The starting design is a nanobody (VHH) that sits against a mostly helical face of its target, an HPt domain-containing protein from Thalassolituus.

Target sequence: MDALDIEAITTLREIMDDEFDDLIDIYIRDADERVLAIRALYESHDAATLRMTTHSFKGASSNVCALGLAKIAQSIENAAHSGQLDGLDASIELLETTYQEVRHDLLALHS

Starting nanobody: QVQLVESGGGLVQAGGSLRLSCAASGFTDSIYKMAWFRRAPGKEREFVAAIKVSNGSTYYADSVKGRFTISRDHAKNTVSLQMNSLRPEDTAVYYCAALGFVDDDGGSLRILLYWGQGTRVTVSA

Predicted starting complex, target first:
Amino acid sequence: MDALDIEAITTLREIMDDEFDDLIDIYIRDADERVLAIRALYESHDAATLRMTTHSFKGASSNVCALGLAKIAQSIENAAHSGQLDGLDASIELLETTYQEVRHDLLALHS
Amino acid sequence: QVQLVESGGGLVQAGGSLRLSCAASGFTDSIYKMAWFRRAPGKEREFVAAIKVSNGSTYYADSVKGRFTISRDHAKNTVSLQMNSLRPEDTAVYYCAALGFVDDDGGSLRILLYWGQGTRVTVSA
Repeated sequence: MDALDIEAITTLREIMDDEFDDLIDIYIRDADERVLAIRALYESHDAATLRMTTHSFKGASSNVCALGLAKIAQSIENAAHSGQLDGLDASIELLETTYQEVRHDLLALHS
Repeated sequence: QVQLVESGGGLVQAGGSLRLSCAASGFTDSIYKMAWFRRAPGKEREFVAAIKVSNGSTYYADSVKGRFTISRDHAKNTVSLQMNSLRPEDTAVYYCAALGFVDDDGGSLRILLYWGQGTRVTVSA
């Protein structure tokens, strides 16, 4: 699954018109902070806050048509919900790497 | 859930007019903008026009400005596309779309995009 659905985000841009750049700016500003927070919460084993932060990041990523990124966030949210944080290193790294790819692609669509 | 049903497609001669309608049903209070897109045979889908539900502001693709008018009948939750001065290159399947905002379970806002099934417009030379 591609991390960012280019056809879907292009359609969103066309409907949002002059509001699209603001949507992208708000997402990136908040997501930059949330991805850093997700890493820190994982390392401190704060499962409850990790679950909530990952849930919020999943929803925001879905809104910008980054469904592959949202799927990664869903898996981390599920682990946090169960309290089973062992072995998530790879998932956290994948989230971070995939977010940077999505971030780059979203900025390329930004006017 | 929002359901969109288009109507009004058909065959028309170049220079003629046609009016498309899109009826929205379901959770229509969540709708923020409505739009028309079109896809001609062998071509990519193309934006045509959009209207903001709250204030009625509109905008159009350059290819249809001055010829097409999008409007909304608030009482019937219907959006229309009046197409005048039609040209053969306007031949396409026309799709209604609605952009909405809904709360998800966690109190976050979700953006949802709904599509109709499309209505075919053929403009003969």

All structures and outcomes here are computed rather than measured, and real binding may differ. Residues are numbered sequentially along each chain, not by an antibody scheme.

The binder surrounds target Ile15 with Lys33, Ala35, Phe37 and Leu99, while its Tyr32, Lys33 and Lys52 converge on target Glu19. Framework residues meet target Glu7, Thr11 and Glu14, and CDR3 reaches target Leu23 and Asn63. Each step makes replacements in the running best, initially this nanobody.

The first step is Lys33Ile + Tyr59Thr + Leu99Trp. Lys33 in CDR1 hydrogen-bonds to the target backbone at Ile15 and Met16 and forms a salt bridge with Glu19. Tyr59 in CDR2 touches target Ile15 and Asp17, and Leu99 in CDR3 rests against target Leu12, Ile15 and Met16. The combination is predicted to destabilize the complex greatly. No reliable binding arrangement emerges, and either lost polar bonds or crowding by tryptophan could be responsible.

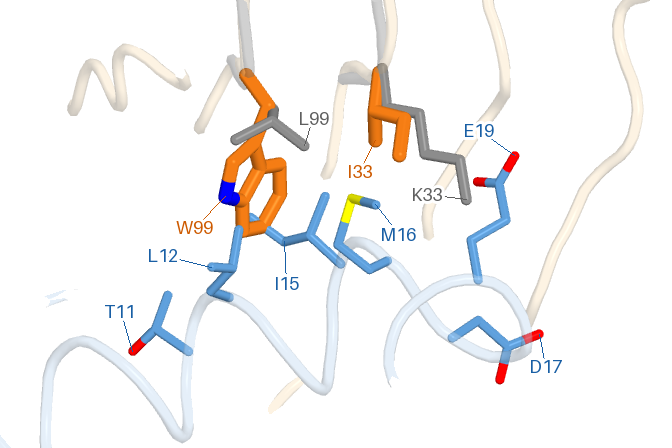
Lys33Ile + Leu99Trp overlaid on the earlier pose near target Ile15, Met16 and Glu19, with old side chains gray, new ones orange and target residues blue. Throughout, dashed lines are the polar contacts of just the one model drawn; the discussion ignores those that don't recur across predictions.

Next comes Lys33Trp + Tyr59His + Leu113His, which alters the same lysine and tyrosine along with a CDR3 leucine lying against target Thr11. Severe destabilization is predicted, and the binder cannot be placed with confidence. Tryptophan lacks the charge to pair with target Glu19, a plausible cause, though the histidines may contribute.

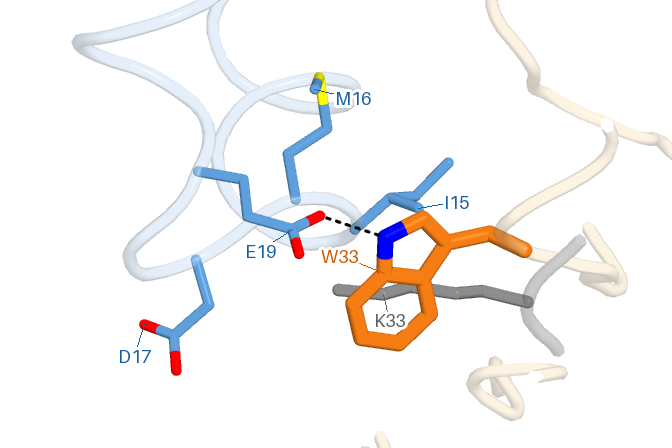
Lys33Trp beside target Ile15, Met16, Asp17 and Glu19.

Tyr32His changes a CDR1 ring that leans on target Glu19 and hydrogen-bonds to it. This replacement is predicted to stabilize the complex and enters the running best. Histidine keeps both interactions, and binder Leu113 gains contact with target Ile15. The smaller ring may let the surfaces settle together more comfortably.

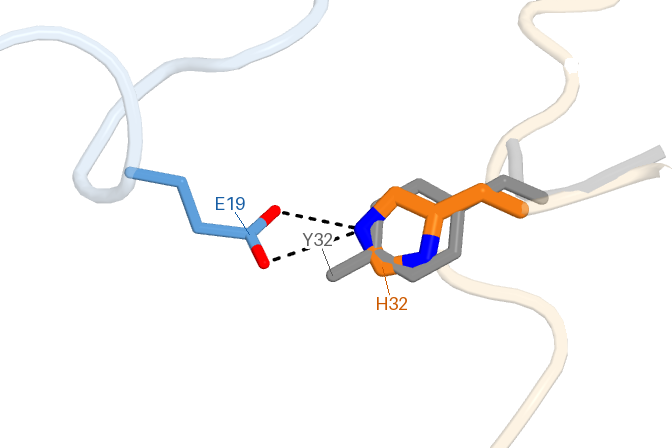
Tyr32His beside target Glu19.

In His32Ser + Lys52Ile + Leu99Pro, the first two positions supply a hydrogen bond and a salt bridge to target Glu19, and the third covers target Leu12, Ile15 and Met16. The prediction is a far less stable complex, with no dependable pose. Removing the glutamate's partners could be costly, and proline could distort the base of CDR3.

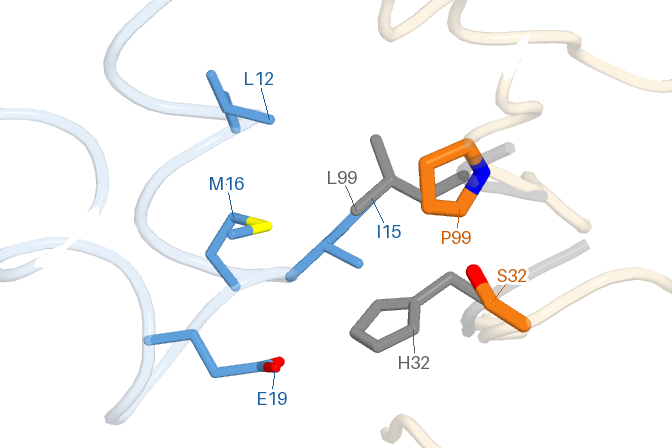
Leu99Pro + His32Ser overlaid on the earlier pose, with target Leu12, Ile15, Met16 and Glu19.

The following step is Tyr59Asn + Leu99Trp + Asp104Gln. Tyr59 lies against target Asp17, Leu99 occupies the hydrophobic patch around target Ile15, and Asp104 in CDR3 grazes target His55. Together the replacements are predicted to destabilize the complex strongly, leaving its geometry uncertain. Tryptophan may be too large for position 99, although it is never tested alone.

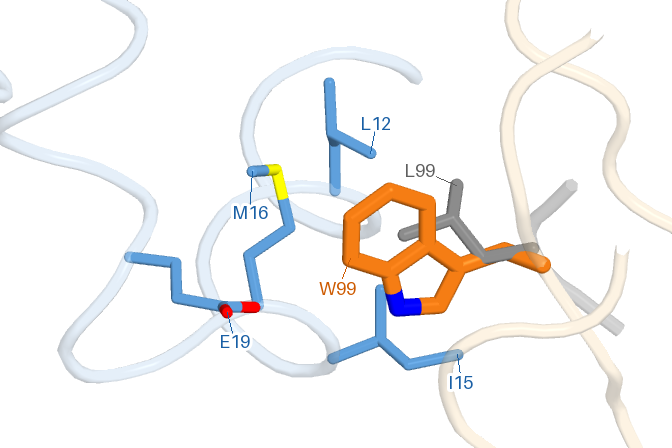
Leu99Trp with target Leu12, Ile15, Met16 and Glu19.

Arg110Leu + Ile111Thr + Leu113His alters the far end of CDR3. Arg110 skims target Gly59 and Asn63, and Leu113 touches target Ile15. Ile111 nestles against target Leu23 and Asn63, bonding to the latter through its backbone. A large loss of stability is expected. No trustworthy pose is available to explain it, but polar side chains at 111 and 113 plausibly weaken the loop's hydrophobic packing.

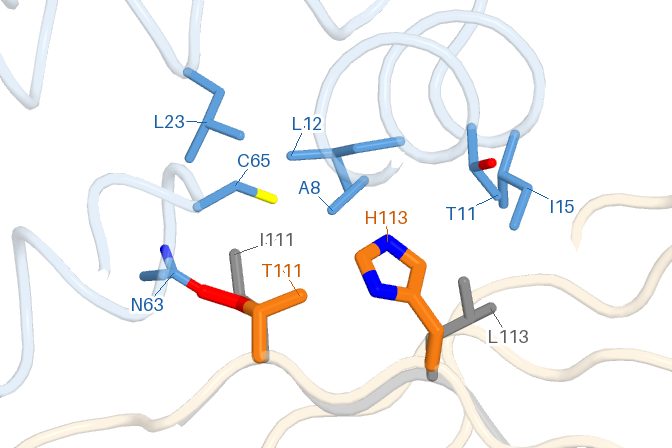
Ile111Thr + Leu113His among target Thr11, Ile15, Leu23 and Asn63.

Gly106Ala + Arg110Ala + Ile111Phe changes the same arginine and isoleucine near target Asn63, plus a CDR3 glycine that brushes target His55. This set is predicted to destabilize the complex greatly. Ala106 now rests on target His55 and Ser56, Ala110 only grazes target Asn63, and Phe111 trades target Leu23 for Leu12 and loses its backbone hydrogen bond. The ring may shift the loop out of its preferred seat.

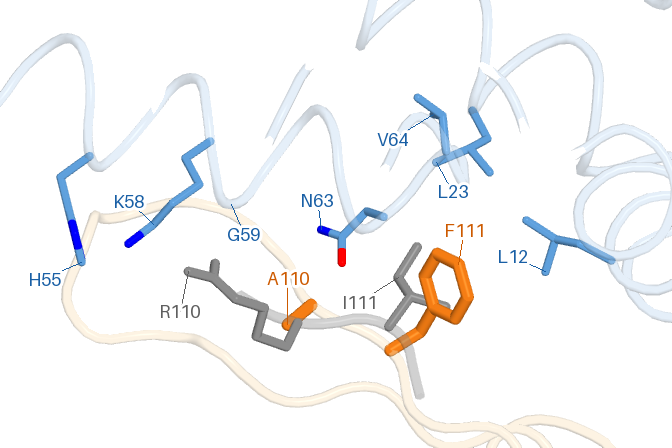
Ile111Phe + Arg110Ala near target Leu12, Leu23, Gly59 and Asn63.

His32Gly + Lys52Asn + Ile111Phe acts on partners of target Glu19 and on the isoleucine against target Leu23. The modelled complex is much less stable. Here Phe111 preserves the isoleucine's contacts, but Gly32 and Asn52 disengage, and binder Lys33 loses its bond to the backbone of target Ile15. Erosion of the polar network around Glu19 seems the likelier cause.

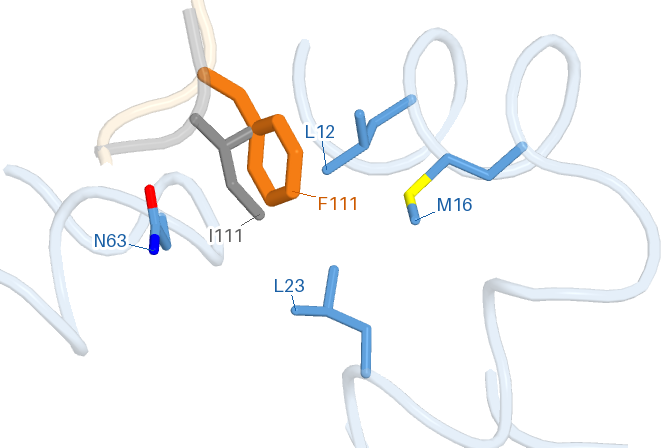
Ile111Phe with target Leu12, Met16, Leu23 and Asn63.

Ile111His changes only the residue that meets target Leu23 and Asn63. It is predicted to destabilize the complex sharply. Histidine adds hydrogen bonds to target Asn63 but leaves Leu23 for Leu12, and binder Leu99 loses touch with target Met16. The added bonds apparently cannot repay the disturbed packing and the cost of taking a polar ring out of water.

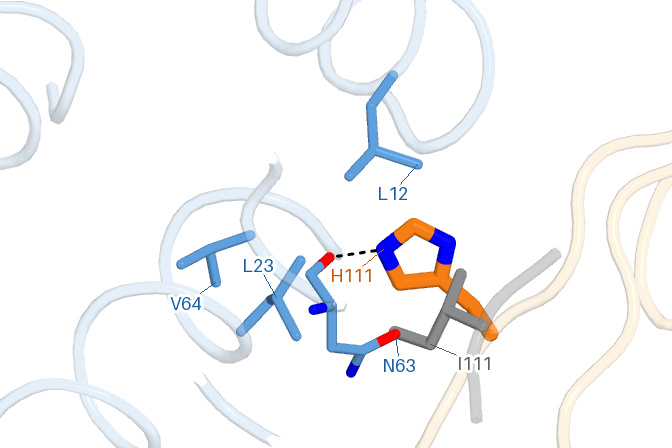
Ile111His among target Leu12, Leu23, Asn63 and Val64.

The next step is Lys33Arg + Gly106Asp + Ser108Asp. Lys33 holds target Glu19 and the backbone of Ile15 and Met16, while in CDR3 Gly106 lightly touches target His55, and Ser108 both His55 and Ser56. These replacements are predicted to stabilize the complex, and all three join His32 in the running best.

Arg33 keeps the lysine's interactions, adding packing against target Met16 and a salt bridge to Asp18. Asp106 and Asp108 hydrogen-bond to target His55 and Ser56, respectively. Some packing is lost, that of His32 on target Glu19 and Leu113 on target Ile15. Arginine's broad guanidinium group probably suits the neighboring acids, but its share cannot be separated from that of the aspartates.

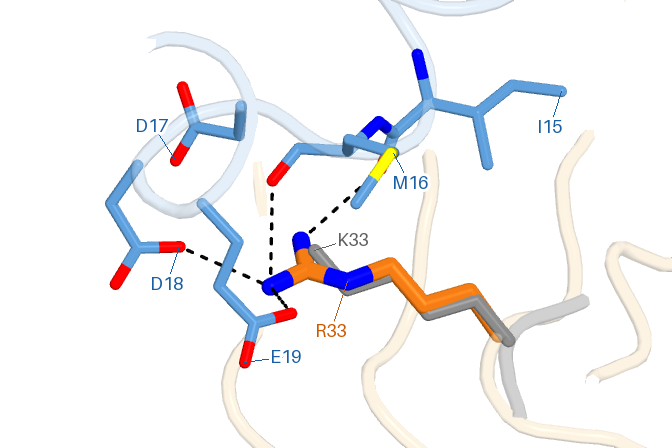
Lys33Arg beside the target stretch from Ile15 to Glu19.

Asp106Glu + Leu109Ile + Arg110Lys follows. Asp106 bonds to target His55, the backbone of Leu109 bonds to target Asn63, and Arg110 skirts target Gly59, Ser62 and Asn63. Predicted stability is essentially unchanged, so the running best stands. Glu106 lies against target His55 and forms a salt bridge with Arg51, Ile109 keeps the backbone bond, and Lys110 stays peripheral. Binder Asp108 and Leu113 also gain packing. The new contacts may merely offset the lost hydrogen bond.

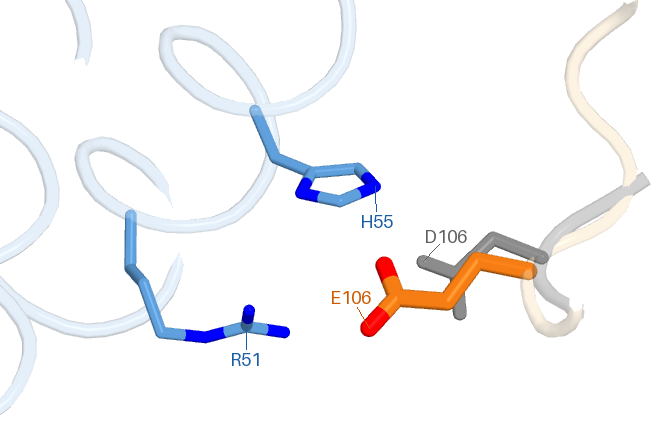
Asp106Glu with target Arg51 and His55.

Arg33Ile replaces the side chain that engages target Ile15, Met16, Asp18 and Glu19. On its own it is predicted to destabilize the complex severely, and no credible pose remains. A short, branched hydrocarbon can supply neither salt bridges nor side-chain hydrogen bonds, which suggests that this position depends on reach and positive charge.

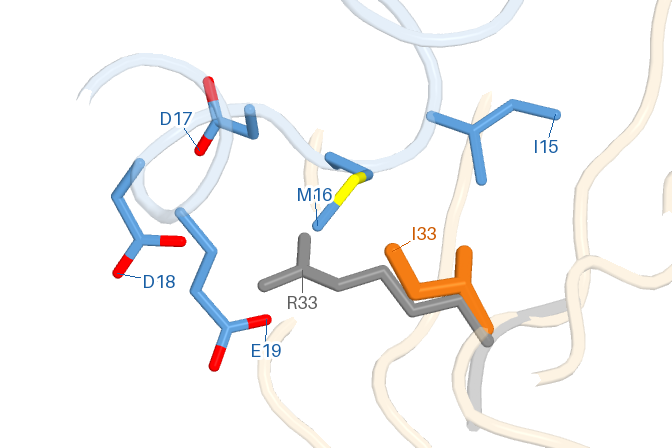
Arg33Ile overlaid on the earlier pose, with target Ile15 through Glu19.

Asn55Asp changes a CDR2 residue with no lasting contact with the target. The computed effect is neutral, and the replacement is not kept. Aspartate also makes no steady contact, so its charge is probably too distant to matter.

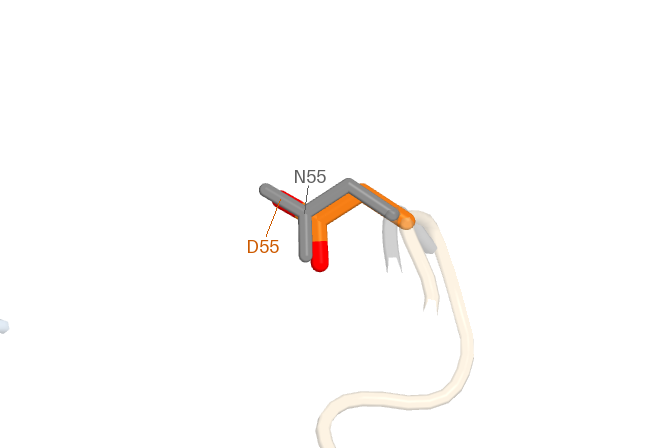
Asn55Asp, with no target residue near enough to draw.

In Ala50Leu + Arg110Lys + Ile111Ser, the CDR2 alanine has no regular target partner, the arginine lies at the rim, and the isoleucine meets target Leu23 and Asn63. Strong destabilization is predicted, without a reliable placement of the binder. Since Lys110 was tolerated earlier, suspicion falls on lost packing at 111 or added bulk at 50.

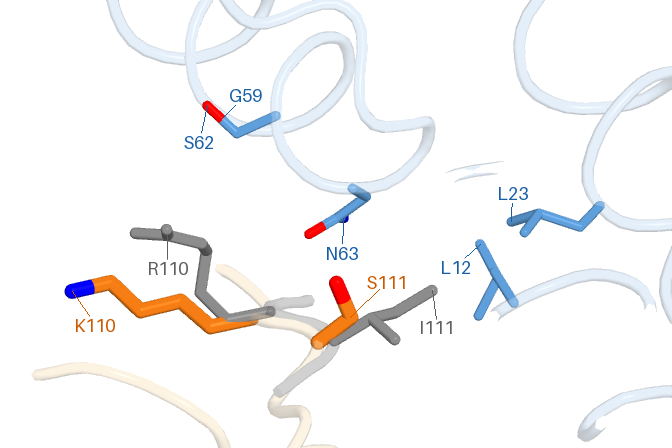
Ile111Ser + Arg110Lys overlaid on the earlier pose near target Leu23, Ser62 and Asn63.

Asp29Ser removes a charge from a CDR1 position that does not steadily touch the target. The complex is expected to be about as stable as before, and Asp29 stays. Serine finds no partner either, and although binder Asp108 gains packing against target Ser56, this seems to count for little.

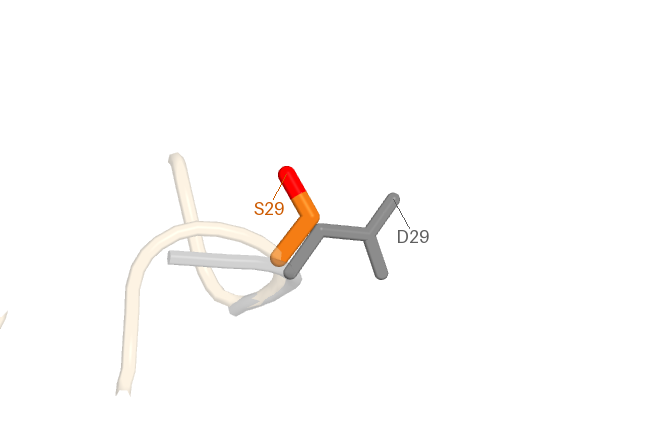
Asp29Ser, with no target residue within drawing range.

Leu99Val + Gly100Ala + Asp103Arg alters the beginning of CDR3, where Leu99 covers target Leu12, Ile15 and Met16 and the other two make no sustained contact. The combination is predicted to stabilize the complex and becomes the running best. Val99 retains target Leu12 and Ile15 but gives up Met16, which binder His32 and Phe101 now touch. Ala100 and Arg103 still lack steady partners. The smaller valine may make room for its neighbors, though loop stiffening by alanine or a more positive charge facing an acidic target could also contribute.

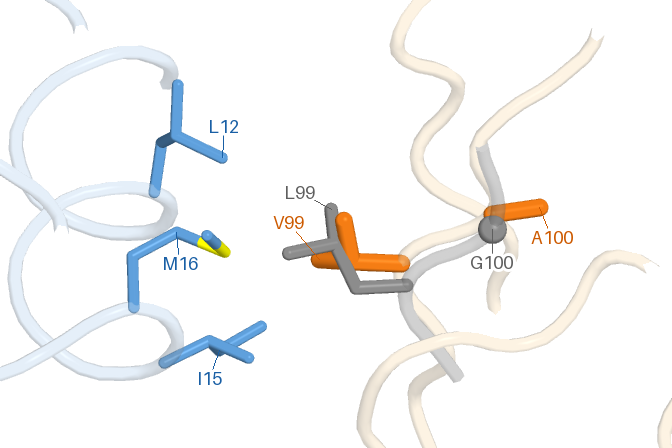
Leu99Val + Gly100Ala beside target Leu12, Ile15 and Met16.

Tyr59Leu replaces a residue that hydrogen-bonds to the backbone of target Ile15 and rests on Asp17. Little changes in predicted stability, and tyrosine is retained. Leucine keeps the contact with target Asp17 without the hydrogen bond, suggesting that this bond is dispensable.

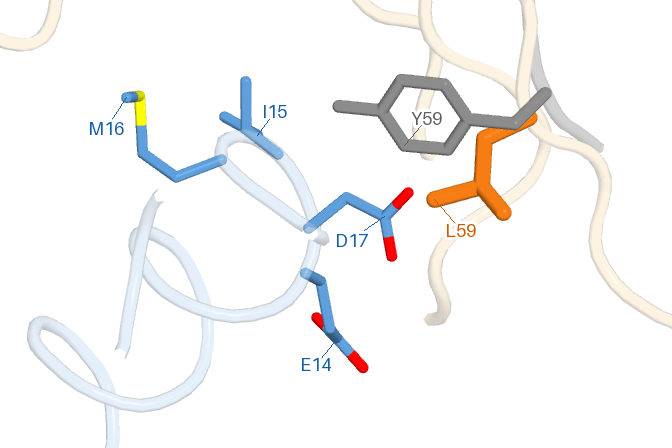
Tyr59Leu near target Glu14, Ile15, Met16 and Asp17.

Another step brings Tyr59Phe + Val99Tyr + Leu113Val. Tyr59 meets target Ile15 and Asp17, Val99 meets target Leu12 and Ile15, and Leu113 meets target Thr11. The set is predicted to destabilize the complex greatly. Phe59 and Tyr99 keep their packing partners, but Val113 loses contact and binder His32 leaves target Met16. Phe59 lacks only the bond that leucine could do without, so bulk at 99 or shortening at 113 is the more probable cause.

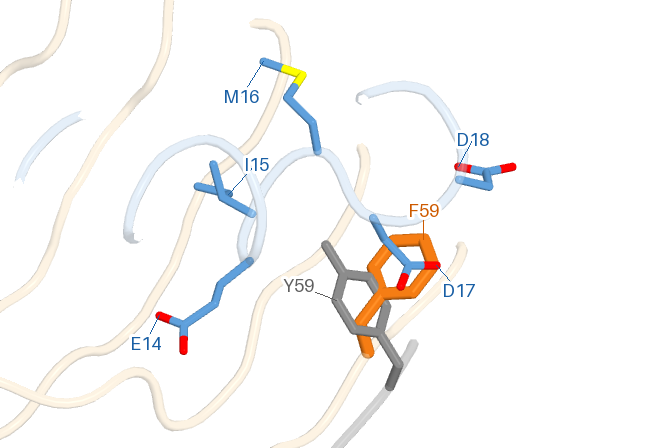
Tyr59Phe beside the target stretch from Glu14 to Asp18.

The overall best design carries Tyr32His + Lys33Arg + Leu99Val + Gly100Ala + Asp103Arg + Gly106Asp + Ser108Asp. Its interface is modelled with confidence, and its complex is predicted to be far more stable than the starting one.

Final nanobody: QVQLVESGGGLVQAGGSLRLSCAASGFTDSIHRMAWFRRAPGKEREFVAAIKVSNGSTYYADSVKGRFTISRDHAKNTVSLQMNSLRPEDTAVYYCAAVAFVRDDDGDLRILLYWGQGTRVTVSA

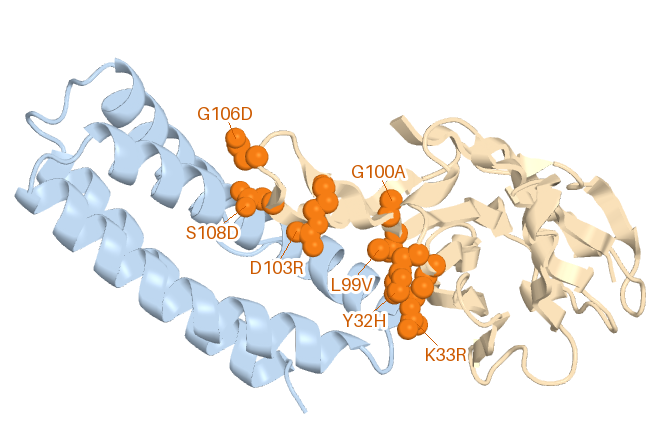
The whole final complex, with the target pale blue, the binder pale orange and side chains that differ from the start as orange spheres.

The predictions favor a binder that answers the target's acidic Asp18 and Glu19 with positive charge and hydrogen bonds. Binder position 33 is the clearest case: it calls for a long, basic side chain, arginine in the best design, that also bonds to the target backbone. His32 and Lys52 support it.

On the adjoining surface of target Thr11, Leu12, Ile15 and Met16, they favor fitted hydrophobic packing, with valine or leucine at binder position 99 alongside Ala35, Phe37, Phe101, Leu113 and Trp115. Binder Ile111 anchors CDR3 against target Leu23 and Asn63, and every variant that replaces it is predicted to be much less stable. At the rim, acidic side chains at binder positions 106 and 108 appear to suit target His55 and Ser56, while binder positions 29, 55, 59, 109 and 110 allow some variation.

The predictions argue against an uncharged residue at 33 or a polar one at 111. With less certainty, because these replacements came in groups, they also disfavor large aromatic rings or proline at 99, replacing Leu113, and stripping target Glu19 of its partners at binder positions 32 and 52.